Shaping a minibinder against an SMI1/KNR4 family protein

The target, an SMI1/KNR4 family protein from Gammaproteobacteria: MTITWNHYLWDEDHHVDPASIRYLEDELDIIFPQDYLDAVVSNDGKTPSPSVLSINGRTTGIDVLFLIEGGEPEESSTIRSNLEYIEDDVPEKIIPIMGTGGASVIAFDYRLSNRNPKVVFVNADKEGEDAITEISANFTDFLSLLKSAQHSYI

The starting design, a 69-residue minibinder: GRSRRSREERRIMIRIFRAMQKQLNEKFKELAYQGELNYDDRKRAKKIMELLEALFRELMRRFKRRRRQ

Co-folded model of the target and the binder:
């Protein structure tokens, strides 16, 4: 299944400066996996189609791929801002990468290593380990799980 | 860390803001499907979202200041 990345209607294309990726990796003490980088360099700030994730019989709409750039703490759709939003609720090394239609996020789990993270769901209504549900071994496998809303009803 | 009430208030604000972003995008997609949106309409939508973003950020900032008092 191929993911189509779409702008919010009011947004414009932008391009991620590779130096910004290295700076963020250094700041967070992580290494982003290549499959995520292949997507995010051209598509941060966009939303996926298809977009519906089903985990344990529950469905969630996946939304914006968080922006790499944006050093201002007030920018709401950046990795930095969303890390701040969840930092009191989850263990360290849980790095948000995509939003949902609510306060829950999709994240990379770097607790075991600074590279090759698993993809996890962070439930905004819970705290600590209880908030974290493993989704997939990597970003590519995560994207392969996304379905259309019509497909999810079958 | 932070107090439970302050965390709950921020989560609610984030949830509201994300819902508004999604609903506005879906509404604008409907208008585009019914007819091509022109450049001015897209600029207006961008301005609306910038104002909503600024309001959201100001409210989040005030929660931080109130907490410190």
């Amino acid at each position: 299944m191929t993911i189509t990345w779409n702008h919010y209607l009011w947004d414009e294309d932008h391009h991620v400066d590779p130096a910004s990726i290295r700076y963020l990796e250094d700041e967070l003490d992580i290494i982003f996996p290549q499959d995520y980088l292949d997507a995010v360099v051209s598509n941060d700030g966009k939303t996926p189609s298809p977009s519906v994730l089903s985990i344990n019989g529950r469905t969630t709409g996946i939304d914006v791929l968080f922006l790499i750039e944006g050093g201002e703490p007030e920018e709401s759709s950046t990795i930095r801002s969303n890390l701040e939003y969840i930092e009191d609720d989850v263990p360290e090394k849980i790095i948000p990468i995509m939003g949902t239609g609510g306060a829950s996020v999709i994240a990379f789990d770097y607790r075991l290593s600074n590279r090759n993270p698993k993809v996890v769901f962070v439930n905004a209504d819970k705290e600590g380990e209880d908030a974290i549900t493993e989704i997939s071994a990597n970003f590519t496998d995560f994207l392969s799980l996304l379905k259309s809303a019509q497909h999810s009803y079958i | 860390g932070r107090s439970r009430r302050s965390r709950e208030e921020r989560r609610i604000m984030i949830r509201i803001f994300r819902a508004m972003q999604k609903q506005l995008n879906e509404k604008f997609k409907e208008l585009a499907y019914q007819g091509e949106l022109n450049y001015d309409d897209r600029k207006r939508a961008k301005k609306i979202m910038e104002l909503l973003e600024a309001l959201f950020r100001e409210l989040m900032r005030r929660f931080k200041r109130r907490r410190r008092q």

The binder lays two helices across a largely acidic site. On the target, this takes in a loop from His7 to Asp11, another from Pro73 to Ser77, a helix bearing Glu84, Tyr85, Asp88 and Asp89, and a small-residue stretch from Gly101 to Ala103. All structures and outcomes here are computed, with binding predicted from a model's assessment of the interface rather than measured. Each variant is built on the best design so far, the incumbent, and compared with it.

What do F17N, E30R and R57Q do? The modelled interaction gets stronger, and all three mutations are kept. Binder Asn17 hydrogen bonds to the target's Ser76, where phenylalanine only packed, plausibly a better match for a hydroxyl group. Gln57 gives up arginine's contacts with target Glu74 and rests against Glu75. Position 30 makes no lasting contact either way.

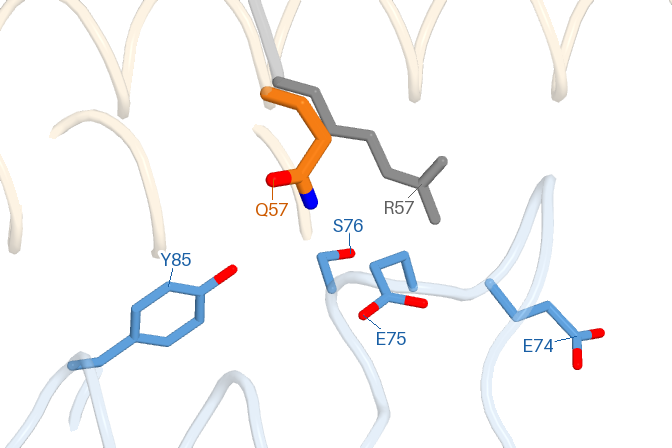
R57Q near target Glu74, Glu75 and Ser76, with the old side chain gray, the new one orange and target residues blue. In every panel, a dashed line is a polar contact in that particular model; the text follows the consensus of the predictions, so the two can differ.

How about Q21L, K22R and N25H? The modelled interaction is much weaker, with no reliable pose. Binder Asn25 had packed against the target's Tyr8 and Trp10 and bonded to the Leu9 backbone, while Gln21 and Lys22 only grazed the surface. These contacts do not reveal the cause.

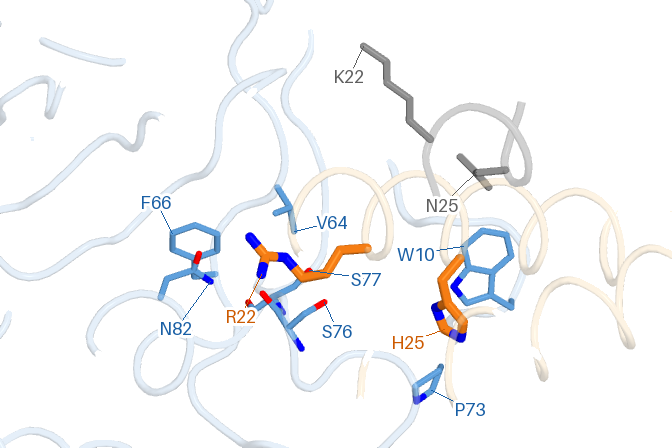
K22R and N25H laid onto the earlier pose, with target Trp10, Pro73 and Ser76.

What happens with R15A, Q21L and F28K? Predicted binding strengthens greatly, making this the incumbent. Binder Ala15 fits against the target's Gly102 and Ala103, and Leu21 finds a hydrophobic partner in Leu9. Lys28 trades phenylalanine's packing on Leu9 for a salt bridge to target Asp11 and a hydrogen bond to the Tyr8 backbone. Binder Arg18 also shifts, reaching the target's Asp63, Ser76 and Ser77. Any of these could contribute, and Q21L is evidently not harmful in every setting.

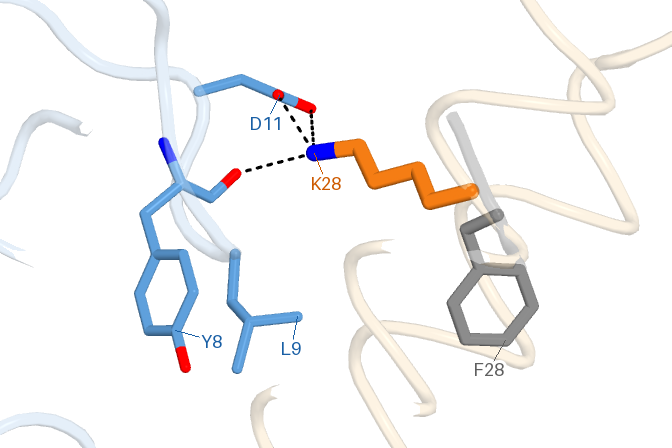
F28K with target Tyr8, Leu9 and Asp11, the old binder laid onto the new pose.

Where do R18H, N25D and E53A lead? To a far weaker modelled interaction and no dependable pose. Histidine lacks the reach and steady charge with which binder Arg18 engaged target Asp63, and alanine cannot make Glu53's hydrogen bonds to target Ser76. Asp25 also adds negative charge facing an acidic protein.

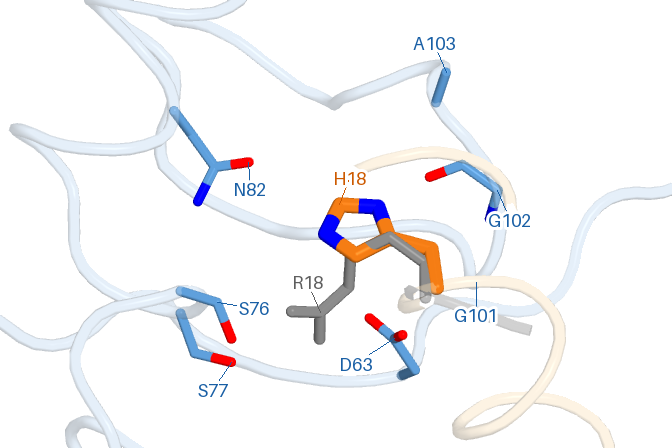
R18H with target Asp63, Ser76, Ser77 and Gly102.

What about K22R, E53L and R67Q? Again the modelled interaction weakens sharply, and the pose is uncertain. Leucine at binder position 53 offers the target's Ser76 no side-chain hydrogen bond, which may matter. But the variant also removes the charge pairing Arg67 with target Asp88 and alters Lys22, which lay against Asp63 and Gly101.

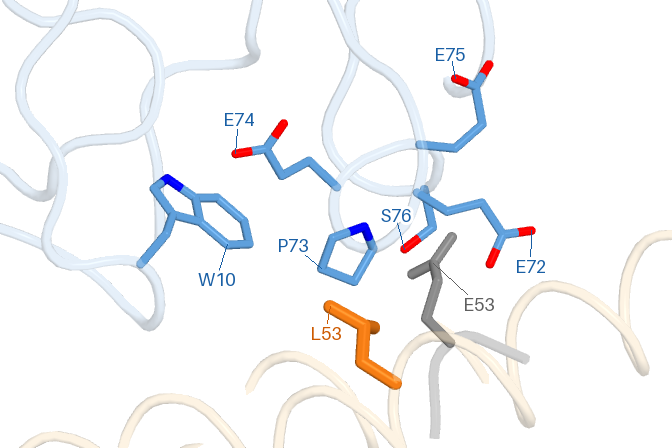
E53L laid onto the earlier pose, beside target Pro73 through Ser76.

How do L24A, K28F and R67I fare? Predicted binding is much weaker. Binder Phe28 packs on the target's Leu9 and Trp10 but forfeits the Asp11 salt bridge, and Ile67 loses the one to Asp88. Ala24 moves from target Leu9 to Trp10, while binder Arg18 leaves Asp63. Hydrophobic contact seems a poor exchange for these charge pairs.

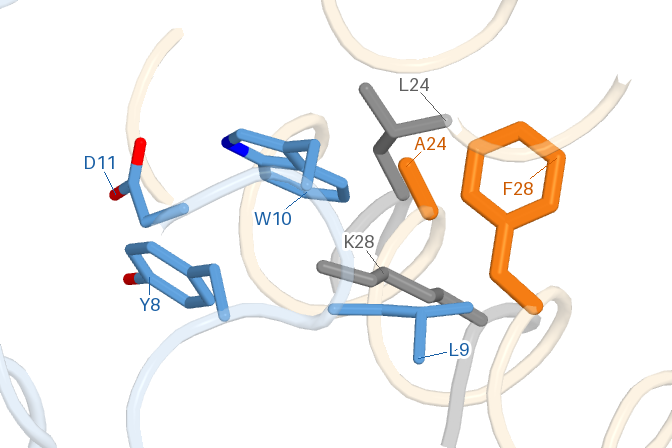
K28F and L24A with target Tyr8, Leu9, Trp10 and Asp11.

What follows from R18I, K22N and M49K? The modelled interaction drops steeply, leaving no trustworthy pose. Isoleucine can supply neither the salt bridge nor the hydrogen bonds of binder Arg18, and asparagine shortens Lys22. Lys49 puts a charge where methionine lay among the target's Leu9, Trp10 and Pro73, probably an unwelcoming spot for it.

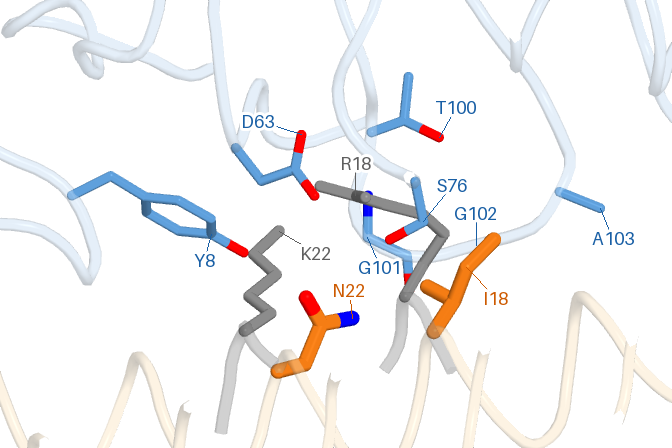
R18I and K22N laid onto the earlier pose, near target Tyr8, Asp63 and Gly101.

What do I14V, N25H and L52I bring? A stronger modelled interaction, so this variant becomes the incumbent. Binder His25 keeps asparagine's packing on the target's Tyr8 and Leu9, adds Thr47, and hydrogen bonds to the His7 backbone. Val14 still sits on target Tyr85 and Ala103, and Ile52 has no stable contact. Binder Arg10 gains a salt bridge to target Asp88, so the credit cannot go to histidine alone.

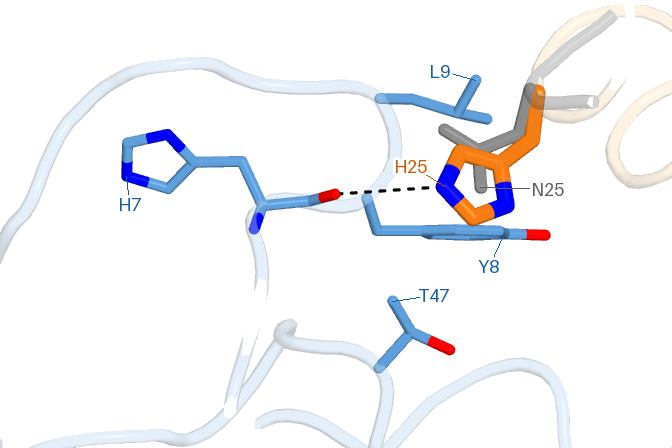
N25H with target His7, Tyr8, Leu9 and Thr47.

How does the design respond to R10W, E50N and M60Y? Its modelled interaction becomes far weaker. Binder Arg10 paired with the target's Asp88 and Asp89 and bonded to the backbone of Glu84 and Tyr85, whereas tryptophan merely packs on Tyr85. Asn50 stays on target Pro73 and Tyr60 adds contact with Glu84, leaving the lost charge as the likeliest explanation.

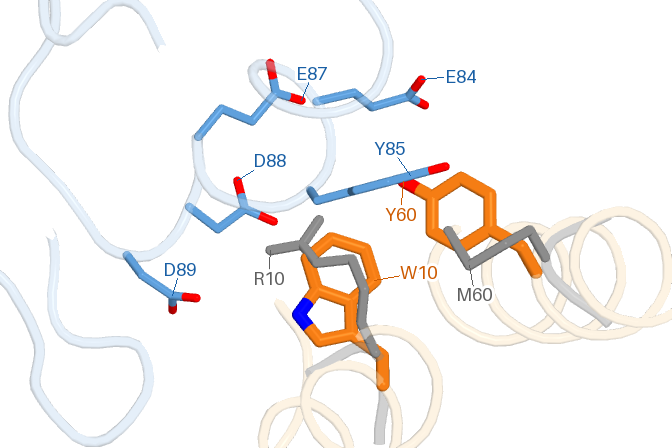
R10W and M60Y with target Glu84, Tyr85, Asp88 and Asp89.

What comes of M49L, K64R and R67K? Predicted binding is about the same, and the incumbent stays. Binder Leu49 covers the target's Leu9, Trp10 and Pro73 as methionine did. Arg64 still pairs with target Glu84, and Lys67 with Asp88 and now Glu87. Chemical character seems to matter more here than exact shape.

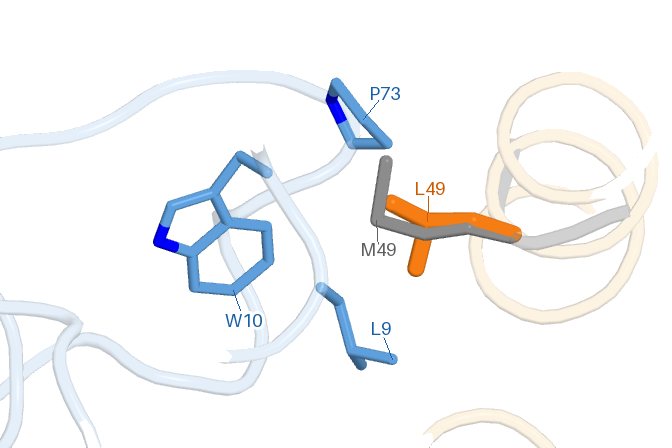
M49L with target Leu9, Trp10 and Pro73.

And L21I, L24T and E53K? The modelled interaction is far weaker, and no pose is convincing. Both binder leucines packed on the target's Leu9, and their replacements branch near the backbone, which suits helices less well. Lys53 reverses the charge of the residue holding target Ser76, a hint that positive charge is not welcome everywhere.

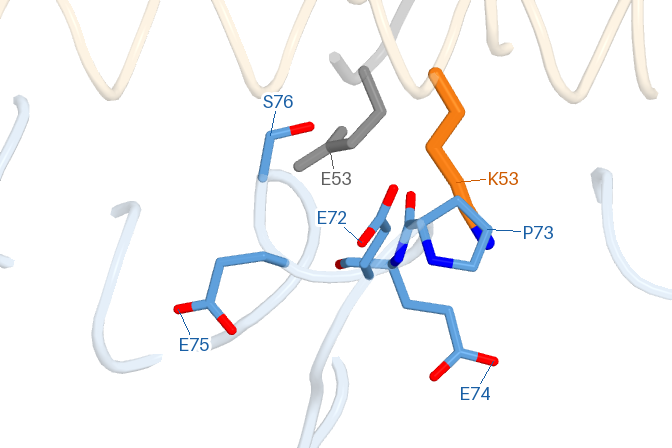
E53K laid onto the earlier pose, beside target Glu72 through Ser76.

What is the effect of R7M, L24A and E50D? Predicted binding falls a long way. Binder Met7 still touches the target's Asp88 but loses arginine's salt bridges to Asp89 and Glu127. The shorter Ala24 and Asp50 hardly reach target Leu9 and Pro73, respectively. Three separate parts of the interface loosen together.

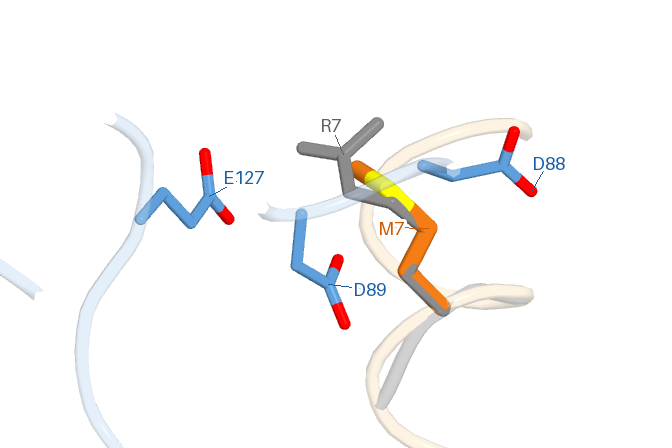
R7M with target Asp88, Asp89 and Glu127.

What do R11H, L21E and M49Q produce? A much weaker modelled interaction, without a settled pose. Binder Arg11 had linked the target's Asp89 to the Ala124 backbone, a span histidine probably cannot cover. Glu21 and Gln49 place polar groups where hydrophobic side chains met target Leu9.

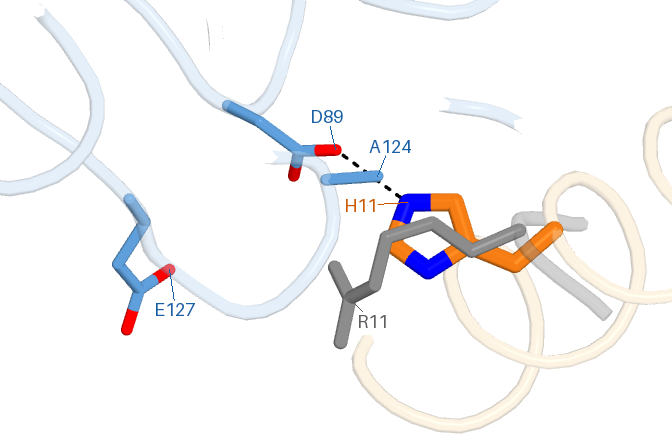
R11H with target Asp89, Ala124 and Glu127.

How do R11Q, K22R and F56V turn out? The modelled interaction weakens greatly, and the binder cannot be placed reliably. Glutamine at binder position 11 can hydrogen bond but cannot form a salt bridge with target Asp89. Valine removes the ring that Phe56 laid against the target's Ser76 and Tyr85. Either loss could outweigh the conservative swap at position 22.

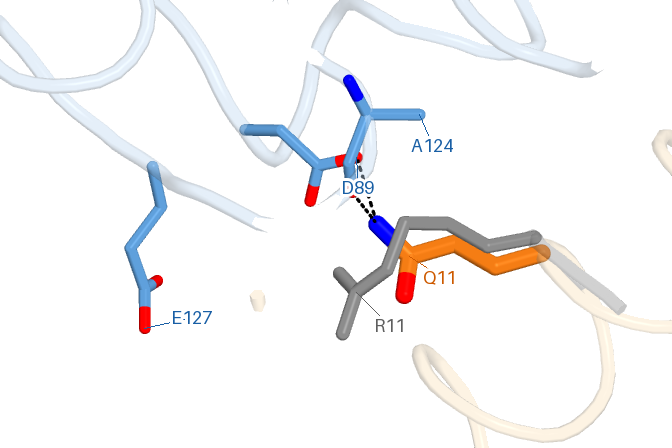
R11Q with target Asp89, Ala124 and Glu127.

What happens under A15F, R18S and A19L? Predicted binding is far weaker, with no credible pose. Serine is too short for binder Arg18's network with the target's Tyr8, Asp63, Ser76 and Ser77. The two alanines only brushed the target's Gly101 to Ala103 stretch, but bulkier residues might crowd its backbone.

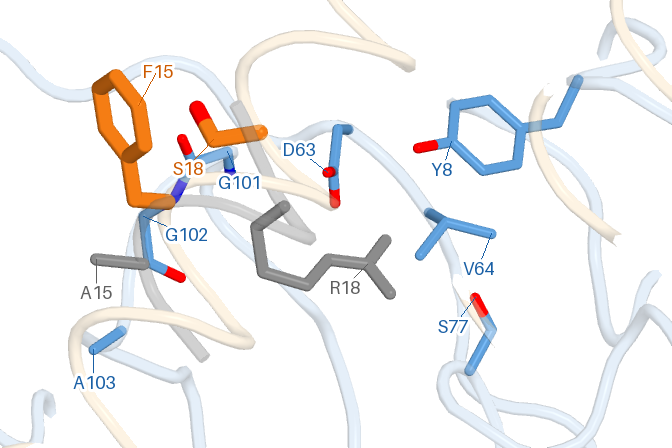
R18S and A15F laid onto the earlier pose, near target Asp63, Ser77 and Gly102.

Where do R7L, V14F and K64L leave things? The modelled interaction is greatly weakened and the pose unresolved. The leucines remove the charges that paired binder Arg7 with target Asp89 and Glu127, and Lys64 with Glu84. Phe14 may also be too large for the space by the target's Tyr85 and Ala103, which accepts valine or isoleucine.

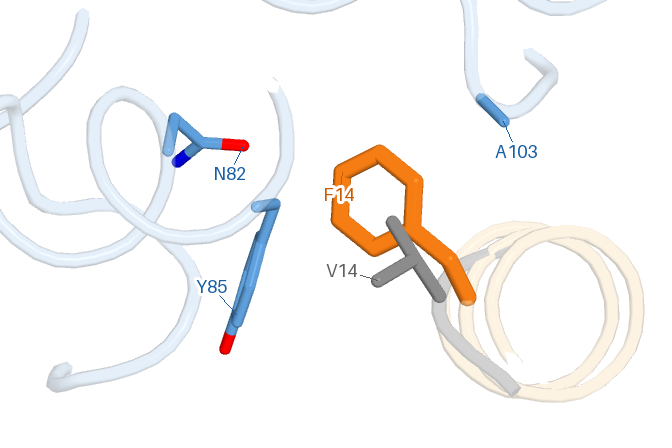
V14F with target Asn82, Tyr85 and Ala103.

What about R10K, K22R and M49A? The modelled interaction holds roughly level, so the incumbent remains. Binder Lys10 keeps the salt bridge to target Asp88, though not Asp89. Ala49 still touches the target's Leu9 and Trp10 but loses Pro73, while binder Lys46 gains contact with Trp10. Arg22 packs on target Gly61 and Gly101, suggesting that K22R alone does not explain the earlier losses.

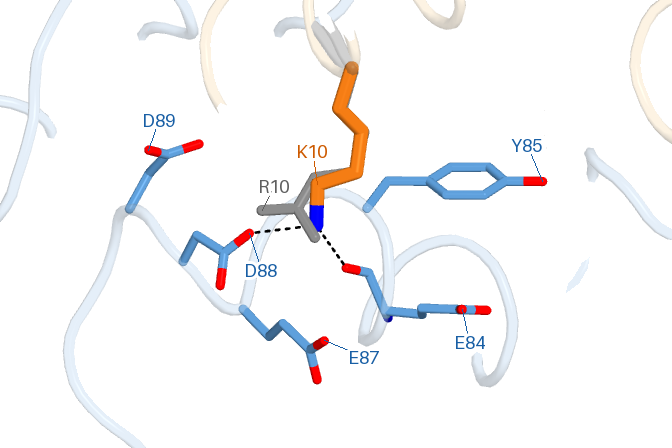
R10K with target Glu84, Tyr85, Asp88 and Asp89.

How do R10P, L24M and R67Y play out? Predicted binding declines sharply. None of the new binder residues keeps a regular contact, so both salt bridges from positions 10 and 67 to target Asp88 vanish, along with Leu24's packing on Leu9. Proline may also distort the first helix, where binder Arg18 loses target Asp63.

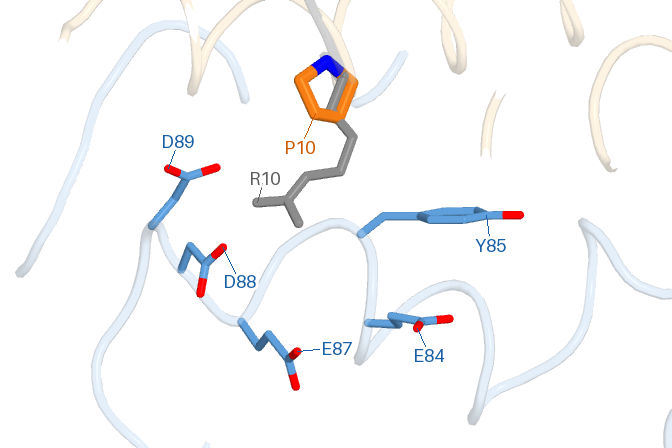
R10P with target Glu84, Tyr85, Asp88 and Asp89.

What do H25Y, Y39P and M49A do? The modelled interaction is essentially unchanged, and the mutations are not kept. Binder Tyr25 packs on the target's Tyr8, Leu9 and Thr47 without histidine's bond to His7, suggesting that bond is dispensable. Position 39 stays out of contact. Ala49 again gives up target Pro73, while binder Lys46 picks up Trp10 and Glu12.

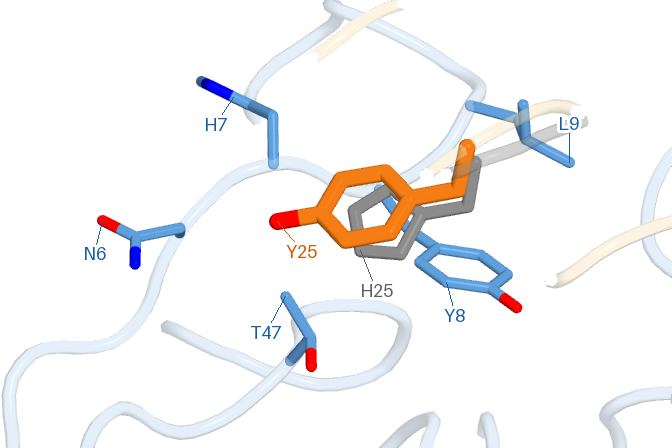
H25Y with target His7, Tyr8, Leu9 and Thr47.

The best design overall carries I14V, R15A, F17N, Q21L, N25H, F28K, E30R, L52I and R57Q. It has a confidently modelled interface and is predicted to bind far more strongly than the start.

Its sequence: GRSRRSREERRIMVAINRAMLKQLHEKKKRLAYQGELNYDDRKRAKKIMELIEALFQELMRRFKRRRRQ

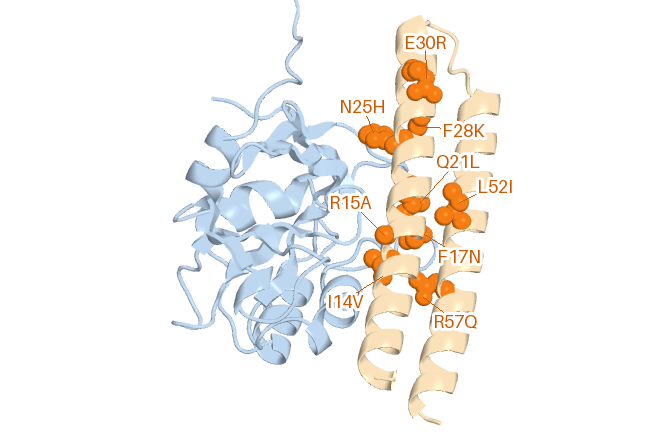
The final complex, target pale blue and binder pale orange, with side chains that differ from the start as orange spheres.

So what does this target want? Because mutations came in groups, the answer rests on patterns. The predictions favor long, positive side chains facing the target's acids: binder Arg7 and Arg11 at Asp89, Lys28 at Asp11, and arginine or lysine at positions 10, 64 and 67 along Glu84 and Asp88. In the middle, they favor binder Arg18 and Glu53, both hydrogen bonded to target Ser76, with Asn17 alongside. Every variant replacing Arg11, Arg18 or Glu53 loses its reliable pose.

Around the target's Leu9, the predictions favor leucine at binder positions 21 and 24, histidine or tyrosine at 25, and a nonpolar residue at 49, where even alanine is tolerated. Against target Tyr85, the best design uses a compact Val14 with Phe56 and Met60. The changes to avoid, on these predictions, are neutralizing the salt bridges, shrinking Leu24, putting polar groups at 21 or 49, and adding bulk where the binder approaches the target's Gly101 to Ala103.